# Fitting a nanobody to a PaaD-like protein, side chain by side chain

How do you bind a surface where greasy side chains sit beside a charged carboxylate and exposed backbone? Covering the nonpolar parts is generally favorable, but any polar group that loses its water needs a new partner. That is the problem at this site on a PaaD-like (DUF59) protein from Acidobacteriaceae, which is involved in Fe-S cluster assembly.

Target sequence: MPLTEAEIRDALRDVYDPELPVNIVDLGLVYKVDLAADPDAPGLVPKQKVIIDLTLTTPGCPSHAQITEQIRNRLAGLQEVSTTEVNLVWEPKWSPARISLEAQQKLGIA

Starting nanobody (VHH, 123 residues): AVQLQASGGGFVQPGGSLRLSCAASGFISSILAMGWFRQAPGKEREFVSAILIGAGQTYYADSVKGRFTISRDNSKNTVYLQMNSLRAEDTATYYCAASDYLGLRSIEAYDYWGQGTQVTVSS

The predicted pose of the binder on its target:
């Protein structure tokens, strides 16, 4: 069964910002999830390439490598994933409005 | 606009203590974090400490952990930096800053800055 965008986002809720007690999906850092079939990947299970557009709360944050590595590691645990590409994007600019309501309450801003 | 007024600097001997204050005024409802940065002559401005205004979580540079404590009084829209066990290397101009964003250690995340207050630690 091919993975859906929603299943990828659910997996990414296990990936946390290194400074905040909120996962990257609830922080609104995952702008885009693309899935493409990868018919040339080895193995008996059909595989998909995953492309993630990721942003950060600030452009100067040095922890982007940590988050990117956690994304790759988390998705590599899914049998249906052949490769994961993570693109750092800065447009549109991230803002606190992108944080889920539940996470805003945990952070004390809603 | 947000205005920040820092105070409490002065001269102190090594091992001494000072408490800095930063009062915020103006349109402060959008502020998510406040923090302290410092700049010694000839050096770049560096992160010292920050606090999330809503949740109260605090952050410190490694060089000040265990010696400095940031706190807030939301009823006065004021944050404090209690500086204990001061050392000569803590000598700097200390700047209060405020942010609409969550990049707590990143100088680029802070849009509002106070005028500095001088801290001088000298034997």
């Amino acid at each position: 069964m091919p993975l859906t965008e929603a299943e990828i986002r659910d997996a990414l809720r296990d990936v946390y910002d290194p400074e905040l007690p909120v996962n990257i999906v609830d922080l609104g850092l995952v702008y885009k999830v693309d899935l493409a079939a990868d018919p040339d990947a080895p193995g008996l299970v059909p595989k998909q390439k995953v492309i993630i557009d990721l942003t950060l709360t600030t452009p100067g944050c040095p922890s982007h490598a940590q988050i990117t590595e956690q994304i790759r590691n988390r998705l590599a645990g899914l049998q249906e994933v052949s490769t994961t590409e993570v693109n750092l994007v800065w447009e549109p600019k991230w803002s606190p409005a992108r944080i889920s309501l539940e996470a805003q309450q945990k952070l004390g801003i809603a | 606009a947000v205005q920040l007024q820092a105070s409490g600097g002065g001269f102190v001997q090594p091992g001494g203590s000072l408490r800095l204050s930063c009062a915020a005024s103006g349109f402060i409802s959008s502020i998510l974090a406040m923090g302290w940065f410092r700049q010694a002559p000839g050096k770049e401005r560096e992160f010292v400490s920050a606090i999330l205004i809503g949740a109260g979580q605090t952050y410190y540079a490694d060089s000040v952990k265990g010696r400095f404590t940031i706190s807030r009084d939301n009823s006065k829209n004021t944050v404090y930096l209690q500086m204990n066990s001061l050392r000569a290397e803590d000598t700097a101009t200390y700047y209060c800053a405020a942010s609409d964003y969550l990049g707590l250690r990143s100088i680029e995340a802070y849009d509002y800055w106070g005028q500095g207050t001088q801290v001088t630690v000298s034997s």

Numbering runs sequentially along each chain, with no antibody scheme. All structures and binding outcomes here come from computation rather than measurement.

In the starting model, the binder's CDR1 meets target Pro96 and Ile109. CDR2 reaches target Glu19, Leu20 and Leu107, while CDR3 spans target Glu19, Leu20, Thr58, Trp94 and Pro96.

## 1. Aspartate at 55

With aspartate in place of Ala55 in CDR2, the variant ranks lower than the start. Alanine rests against target Leu107, a helix residue, and their backbones share a hydrogen bond. The variant has no reliable placement, so I can only infer that a charge is unwelcome beside this leucine.

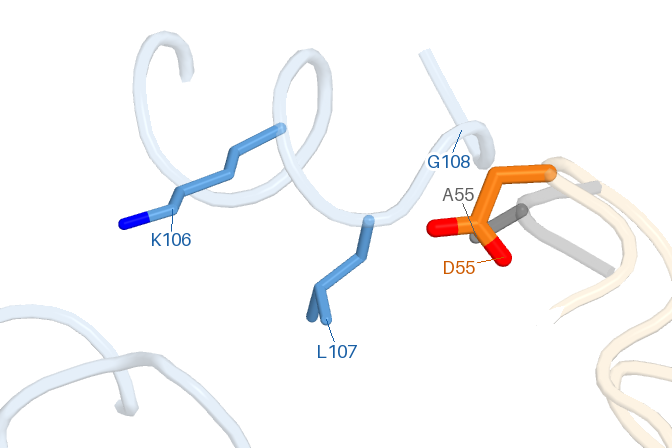
Aspartate in place of Ala55 near target Lys106, Leu107 and Gly108, with the old side chain gray, the new one orange and target residues blue. In every panel, a dashed line is a polar contact in that particular model; a bond that most other predictions lack is treated as absent in the text.

## 2. Tyrosine at 32

Tyrosine in place of Leu32 ranks lower than the starting design. This CDR1 leucine lies against target Pro96 and Ile109, hydrocarbon on hydrocarbon. The prediction settles on no clear complex for tyrosine, whose larger, rigid ring may suit that patch less well.

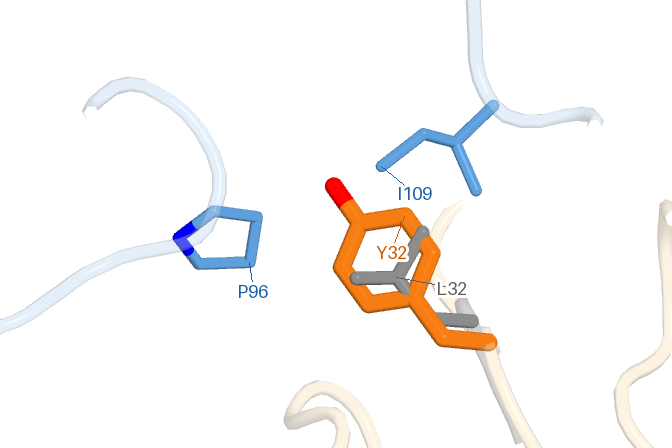
Tyrosine in place of Leu32, beside target Pro96 and Ile109.

## 3. Positions 54, 59, 101 and 103

This variant has phenylalanine in place of Gly54, valine in place of Tyr59, phenylalanine in place of Tyr101 and leucine in place of Gly103, and it ranks lower than the start.

Beforehand, binder Gly54 grazes target Leu107 and Gly108, and binder Gly103 grazes target Thr57 and Thr58. Binder Tyr59 hydrogen-bonds to the backbone of target Glu19, while binder Tyr101 meets target Trp94 and Pro96. No dependable complex emerges afterward. Crowding at the glycines and valine's lack of a hydroxyl are both plausible causes.

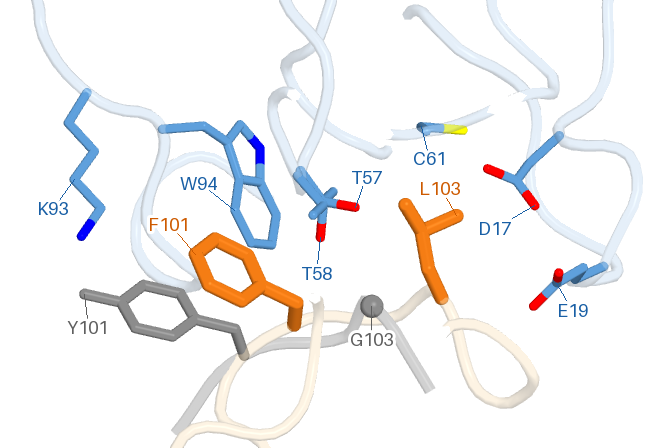
Phenylalanine in place of Tyr101 and leucine in place of Gly103, with target Thr57, Thr58 and Trp94.

## 4. Leucine at 101

Leucine in place of Tyr101 ranks higher and becomes the best design so far. The CDR3 tyrosine touches target Trp94 and Pro96, whereas leucine keeps only the tryptophan. Losing a contact does not itself explain the gain, but a compact aliphatic group may sit more comfortably against the indole ring.

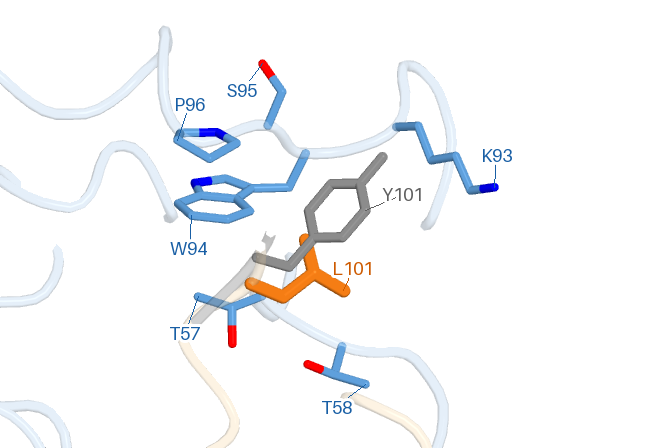
Leucine in place of Tyr101, near target Thr58, Trp94 and Pro96.

## 5. Phenylalanine at 32

Put phenylalanine in place of Leu32 and the variant ranks far lower than the best design so far. Leucine's fit against target Pro96 and Ile109 gives way to an uncertain binding mode. Since tyrosine also falls behind here, the ring is a likelier problem than the hydroxyl.

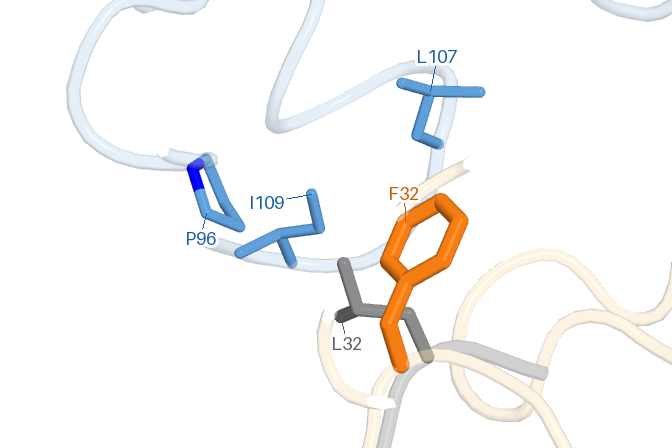
Phenylalanine in place of Leu32, with target Pro96, Leu107 and Ile109.

## 6. Threonine at 106

Threonine in place of Ser106 leaves the ranking essentially unchanged and is not kept. This CDR3 serine only brushes target Cys61 and Pro62, while threonine leans on Thr58 in the same target loop. Extra contact alone apparently buys little here.

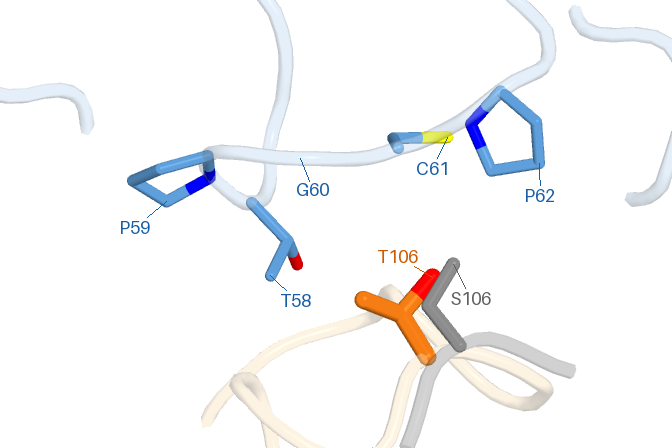
Threonine in place of Ser106, beside target Thr58 through Pro62.

## 7. Arginine at 59

With arginine in place of Tyr59 in CDR2, the design ranks lower. Both residues lie against target Glu19 and hydrogen-bond to its backbone, so the contacts do not explain the drop. You might expect a salt bridge from arginine to that glutamate, but the model shows none from this position.

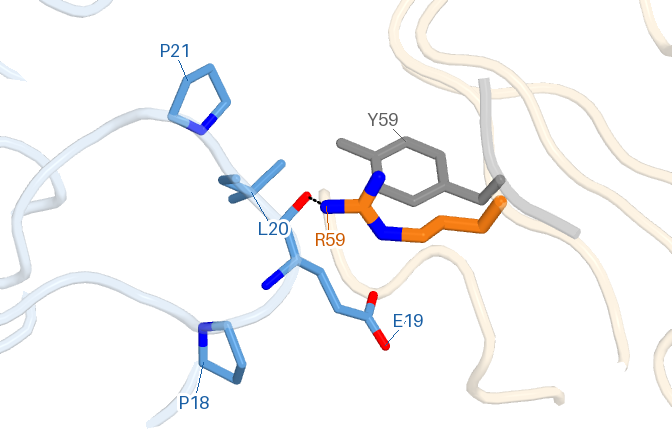
Arginine in place of Tyr59, near target Glu19, Leu20 and Pro21.

## 8. Positions 54, 55, 59 and 105

Combining alanine in place of Gly54, serine in place of Ala55, threonine in place of Tyr59 and histidine in place of Arg105 gives a variant that ranks far lower.

The first two positions face target Leu107, and the others hold target Glu19, which forms a salt bridge with binder Arg105. Histidine is shorter and mostly neutral, so it would probably give up that bridge. With no trustworthy complex and four mutations at once, the blame cannot be assigned.

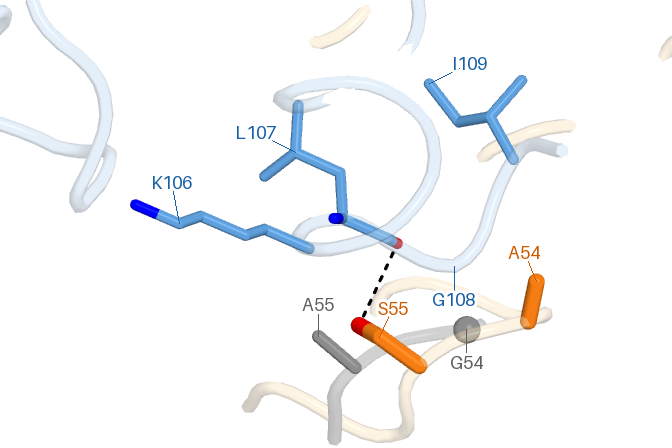
Serine in place of Ala55 and alanine in place of Gly54, beside target Lys106 through Ile109.

## 9. Positions 33, 53, 57 and 106

This variant has valine in place of Ala33, leucine in place of Ile53, leucine in place of Gln57 and asparagine in place of Ser106. It ranks far higher, and all four mutations carry forward.

Binder Leu57 reaches target Pro21, a nonpolar partner, where glutamine has no lasting contact. Binder Asn106 trades serine's faint touch for hydrogen bonds to target Thr58 and the backbone of target Pro59. Its amide may offer a reach and geometry that serine and threonine lack.

Binder positions 33 and 53 make no steady target contact before or after, though they could influence loop shape. Meanwhile, binder Leu52 shifts from target Leu20 to Leu107, and binder Leu104 picks up target Leu20. No single mutation can take the credit.

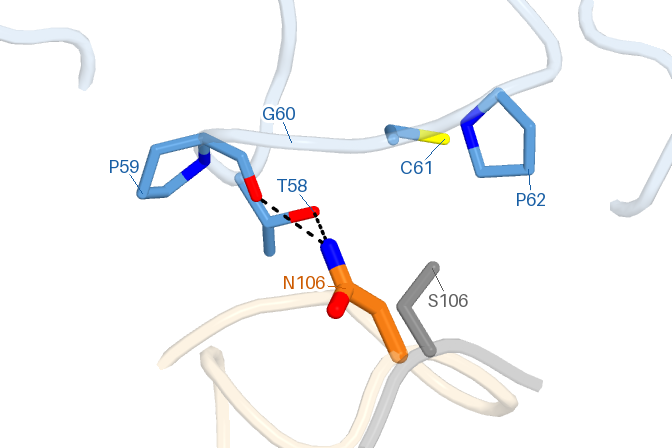
Asparagine in place of Ser106, with target Thr58, Pro59 and Pro62.

## 10. Glycine at 109

With glycine in place of Ala109 in CDR3, the variant ranks higher and is now the best design so far. Alanine presses against target Thr58, which glycine hardly reaches, and binder Leu102 also lets go of target Leu20. Removing the methyl may let CDR3 settle more comfortably, although the contacts do not establish that.

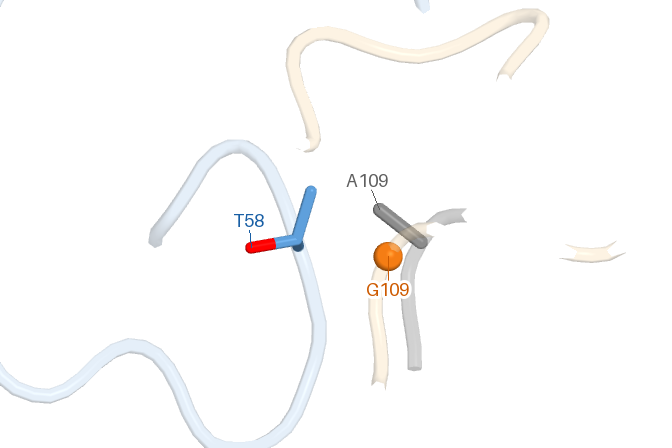
Glycine in place of Ala109, beside target Thr58.

## 11. Positions 55, 101, 109 and 111

Together, serine in place of Ala55, tyrosine in place of Leu101, serine in place of Gly109 and asparagine in place of Asp111 rank far lower.

Binder Ser55 preserves alanine's interactions with target Leu107, and neither residue at binder position 111 has a steady partner. Binder Leu101 by now touches target Thr58 and Trp94; tyrosine keeps the threonine but exchanges the tryptophan for a hydrogen bond to target Lys93. Binder Ser109 restores close contact with target Thr58, and binder Leu102 returns to target Leu20. Undoing the earlier gains at 101 and 109 is a plausible, unproven cause.

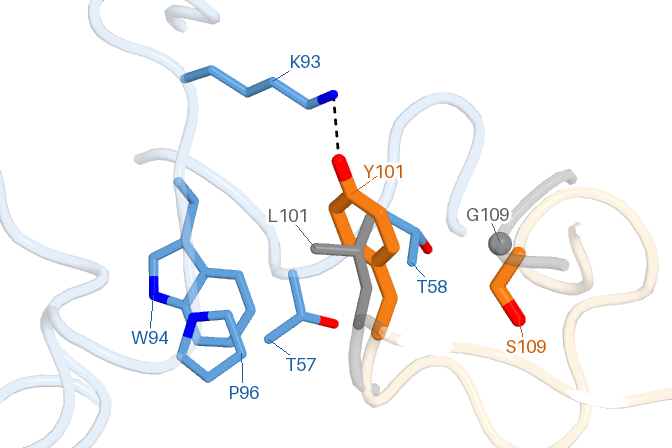
Tyrosine in place of Leu101 and serine in place of Gly109, with target Thr58, Lys93 and Trp94.

## 12. Glutamine at 54

Glutamine in place of Gly54 ranks far lower. The CDR2 glycine only skims target Leu107 and Gly108. Glutamine makes firmer contact with the latter, but neighboring binder Ala55 loses its backbone hydrogen bond to target Leu107. My reading is that the added side chain disturbs the close approach of the backbones.

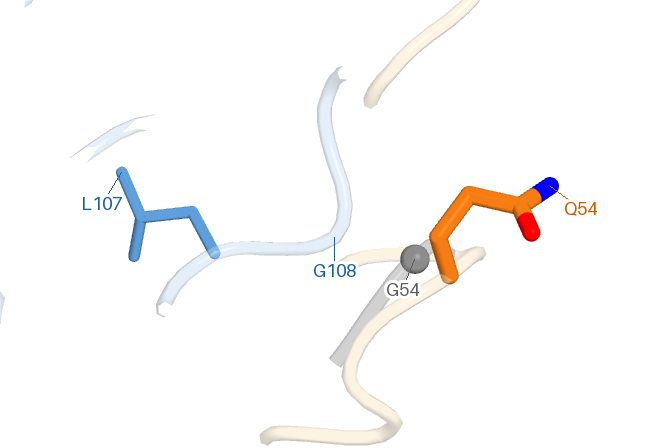
Glutamine in place of Gly54, near target Leu107 and Gly108.

## 13. Positions 28, 32, 109 and 111

With threonine in place of Ile28, tyrosine in place of Leu32, serine in place of Gly109 and glutamine in place of Asp111, the design ranks lower.

Binder positions 28 and 111 have no persistent target contact either way. Binder Tyr32 retains leucine's contacts with target Pro96 and Ile109, so a ring can be accommodated there. Binder Ser109 again leans on target Thr58, while binder Leu102 leaves target Thr57 for Leu20. Earlier variants make 32 and 109 the suspects, without separating them.

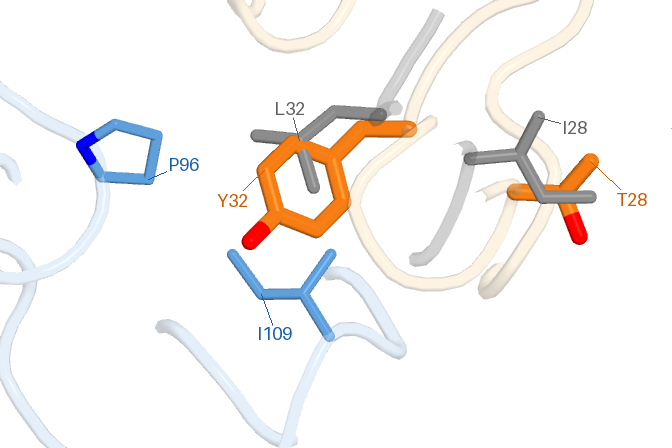
Tyrosine in place of Leu32 and threonine in place of Ile28, with target Pro96 and Ile109.

## 14. Glycine at 104

The variant with glycine in place of Leu104 ranks far lower. This CDR3 leucine covers target Glu19 and Leu20, whereas glycine retains just a glancing contact with the glutamate. Binder Leu102 regains target Leu20, but that apparently cannot replace the lost nonpolar cover. Glycine may also loosen the loop.

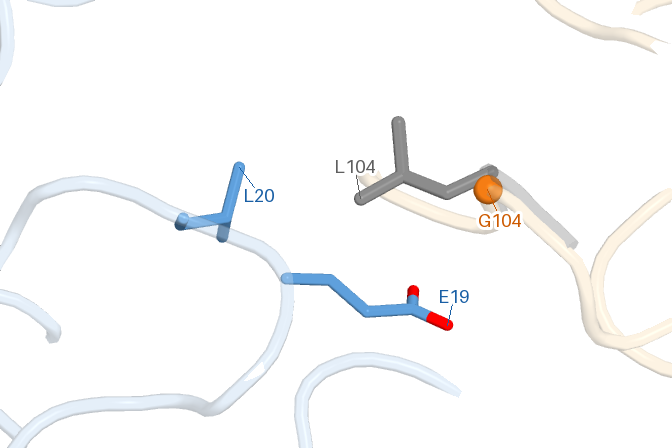
Glycine in place of Leu104, beside target Glu19 and Leu20.

## 15. Positions 32, 54, 59 and 102

Here the mutations are valine in place of Leu32, alanine in place of Gly54, proline in place of Tyr59 and tyrosine in place of Leu102. The result ranks far lower.

Its placement is too uncertain to read new contacts. Valine shortens the reach toward target Pro96 and Ile109, and alanine adds bulk near target Gly108. Proline cannot donate a hydrogen bond to target Glu19, and tyrosine puts a ring where leucine meets target Thr57 and Trp94. Any of these could contribute.

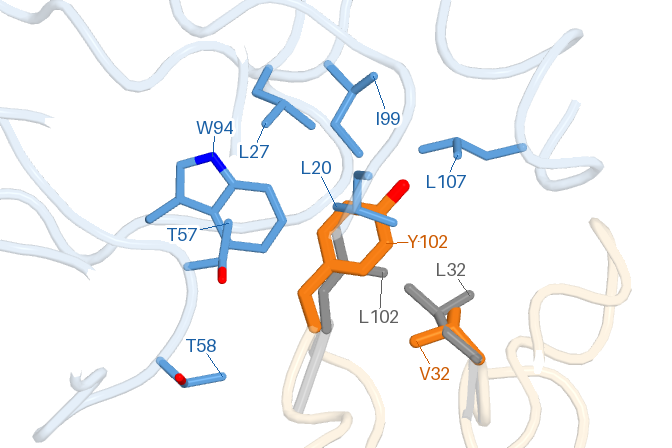
Tyrosine in place of Leu102 and valine in place of Leu32, laid onto the earlier design's pose near target Thr57, Trp94 and Leu107.

## 16. Isoleucine at 54

With isoleucine in place of Gly54, the variant ranks far lower. Glycine's light touch becomes closer contact with target Gly108, and the backbone hydrogen bond between binder Ala55 and target Leu107 disappears. Polar glutamine and nonpolar isoleucine behave alike, which suggests that size or backbone geometry matters more here than polarity.

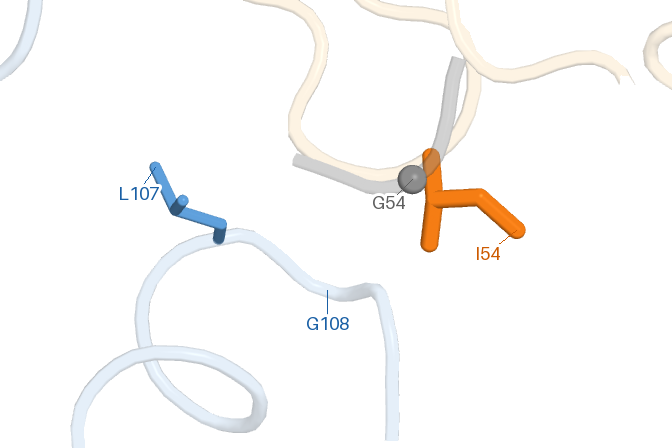
Isoleucine in place of Gly54, near target Leu107 and Gly108.

## The final design and what the target wants

The overall best is variant 10, which ranks far higher than the start and has a confidently predicted interface. Its new residues are Val33, Leu53, Leu57, Leu101, Asn106 and Gly109.

Final sequence: AVQLQASGGGFVQPGGSLRLSCAASGFISSILVMGWFRQAPGKEREFVSAILLGAGLTYYADSVKGRFTISRDNSKNTVYLQMNSLRAEDTATYYCAASDLLGLRNIEGYDYWGQGTQVTVSS

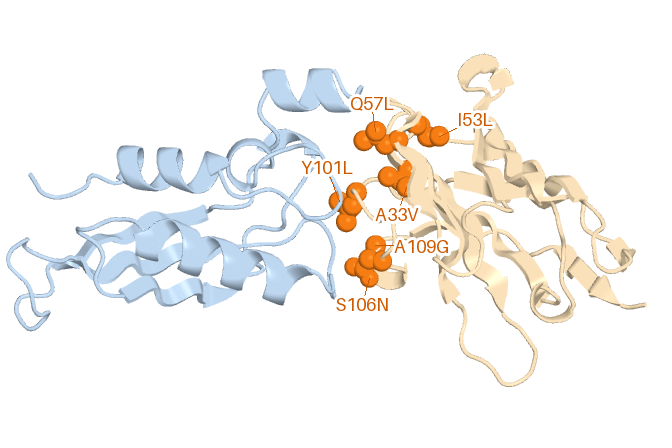
The whole final complex, with the target pale blue, the binder pale orange and side chains that differ from the start as orange spheres.

The predictions favor aliphatic side chains over this target's nonpolar patches. Single mutations support binder Leu32 against target Pro96 and Ile109, binder Leu101 against target Trp94, and binder Leu104 over target Glu19 and Leu20. Binder leucines 52, 57 and 102 add cover on target Leu107, Pro21 and Trp94 respectively, though none is tested alone.

The favored polar contacts often involve the target's backbone: binder Ala55 bonds to target Leu107, binder Tyr59 to target Glu19, and binder Asn106 to target Pro59 as well as Thr58. Binder Arg105 supplies the countercharge for target Glu19. Support for the asparagine and arginine comes only from combined mutations.

Finally, the predictions favor glycine at binder positions 54 and 109. They argue against aromatic rings at 32, tyrosine at 101, aspartate at 55, arginine at 59, stripping the side chain from 104, and bulk at 54 that gains contact at the expense of the neighboring backbone hydrogen bond.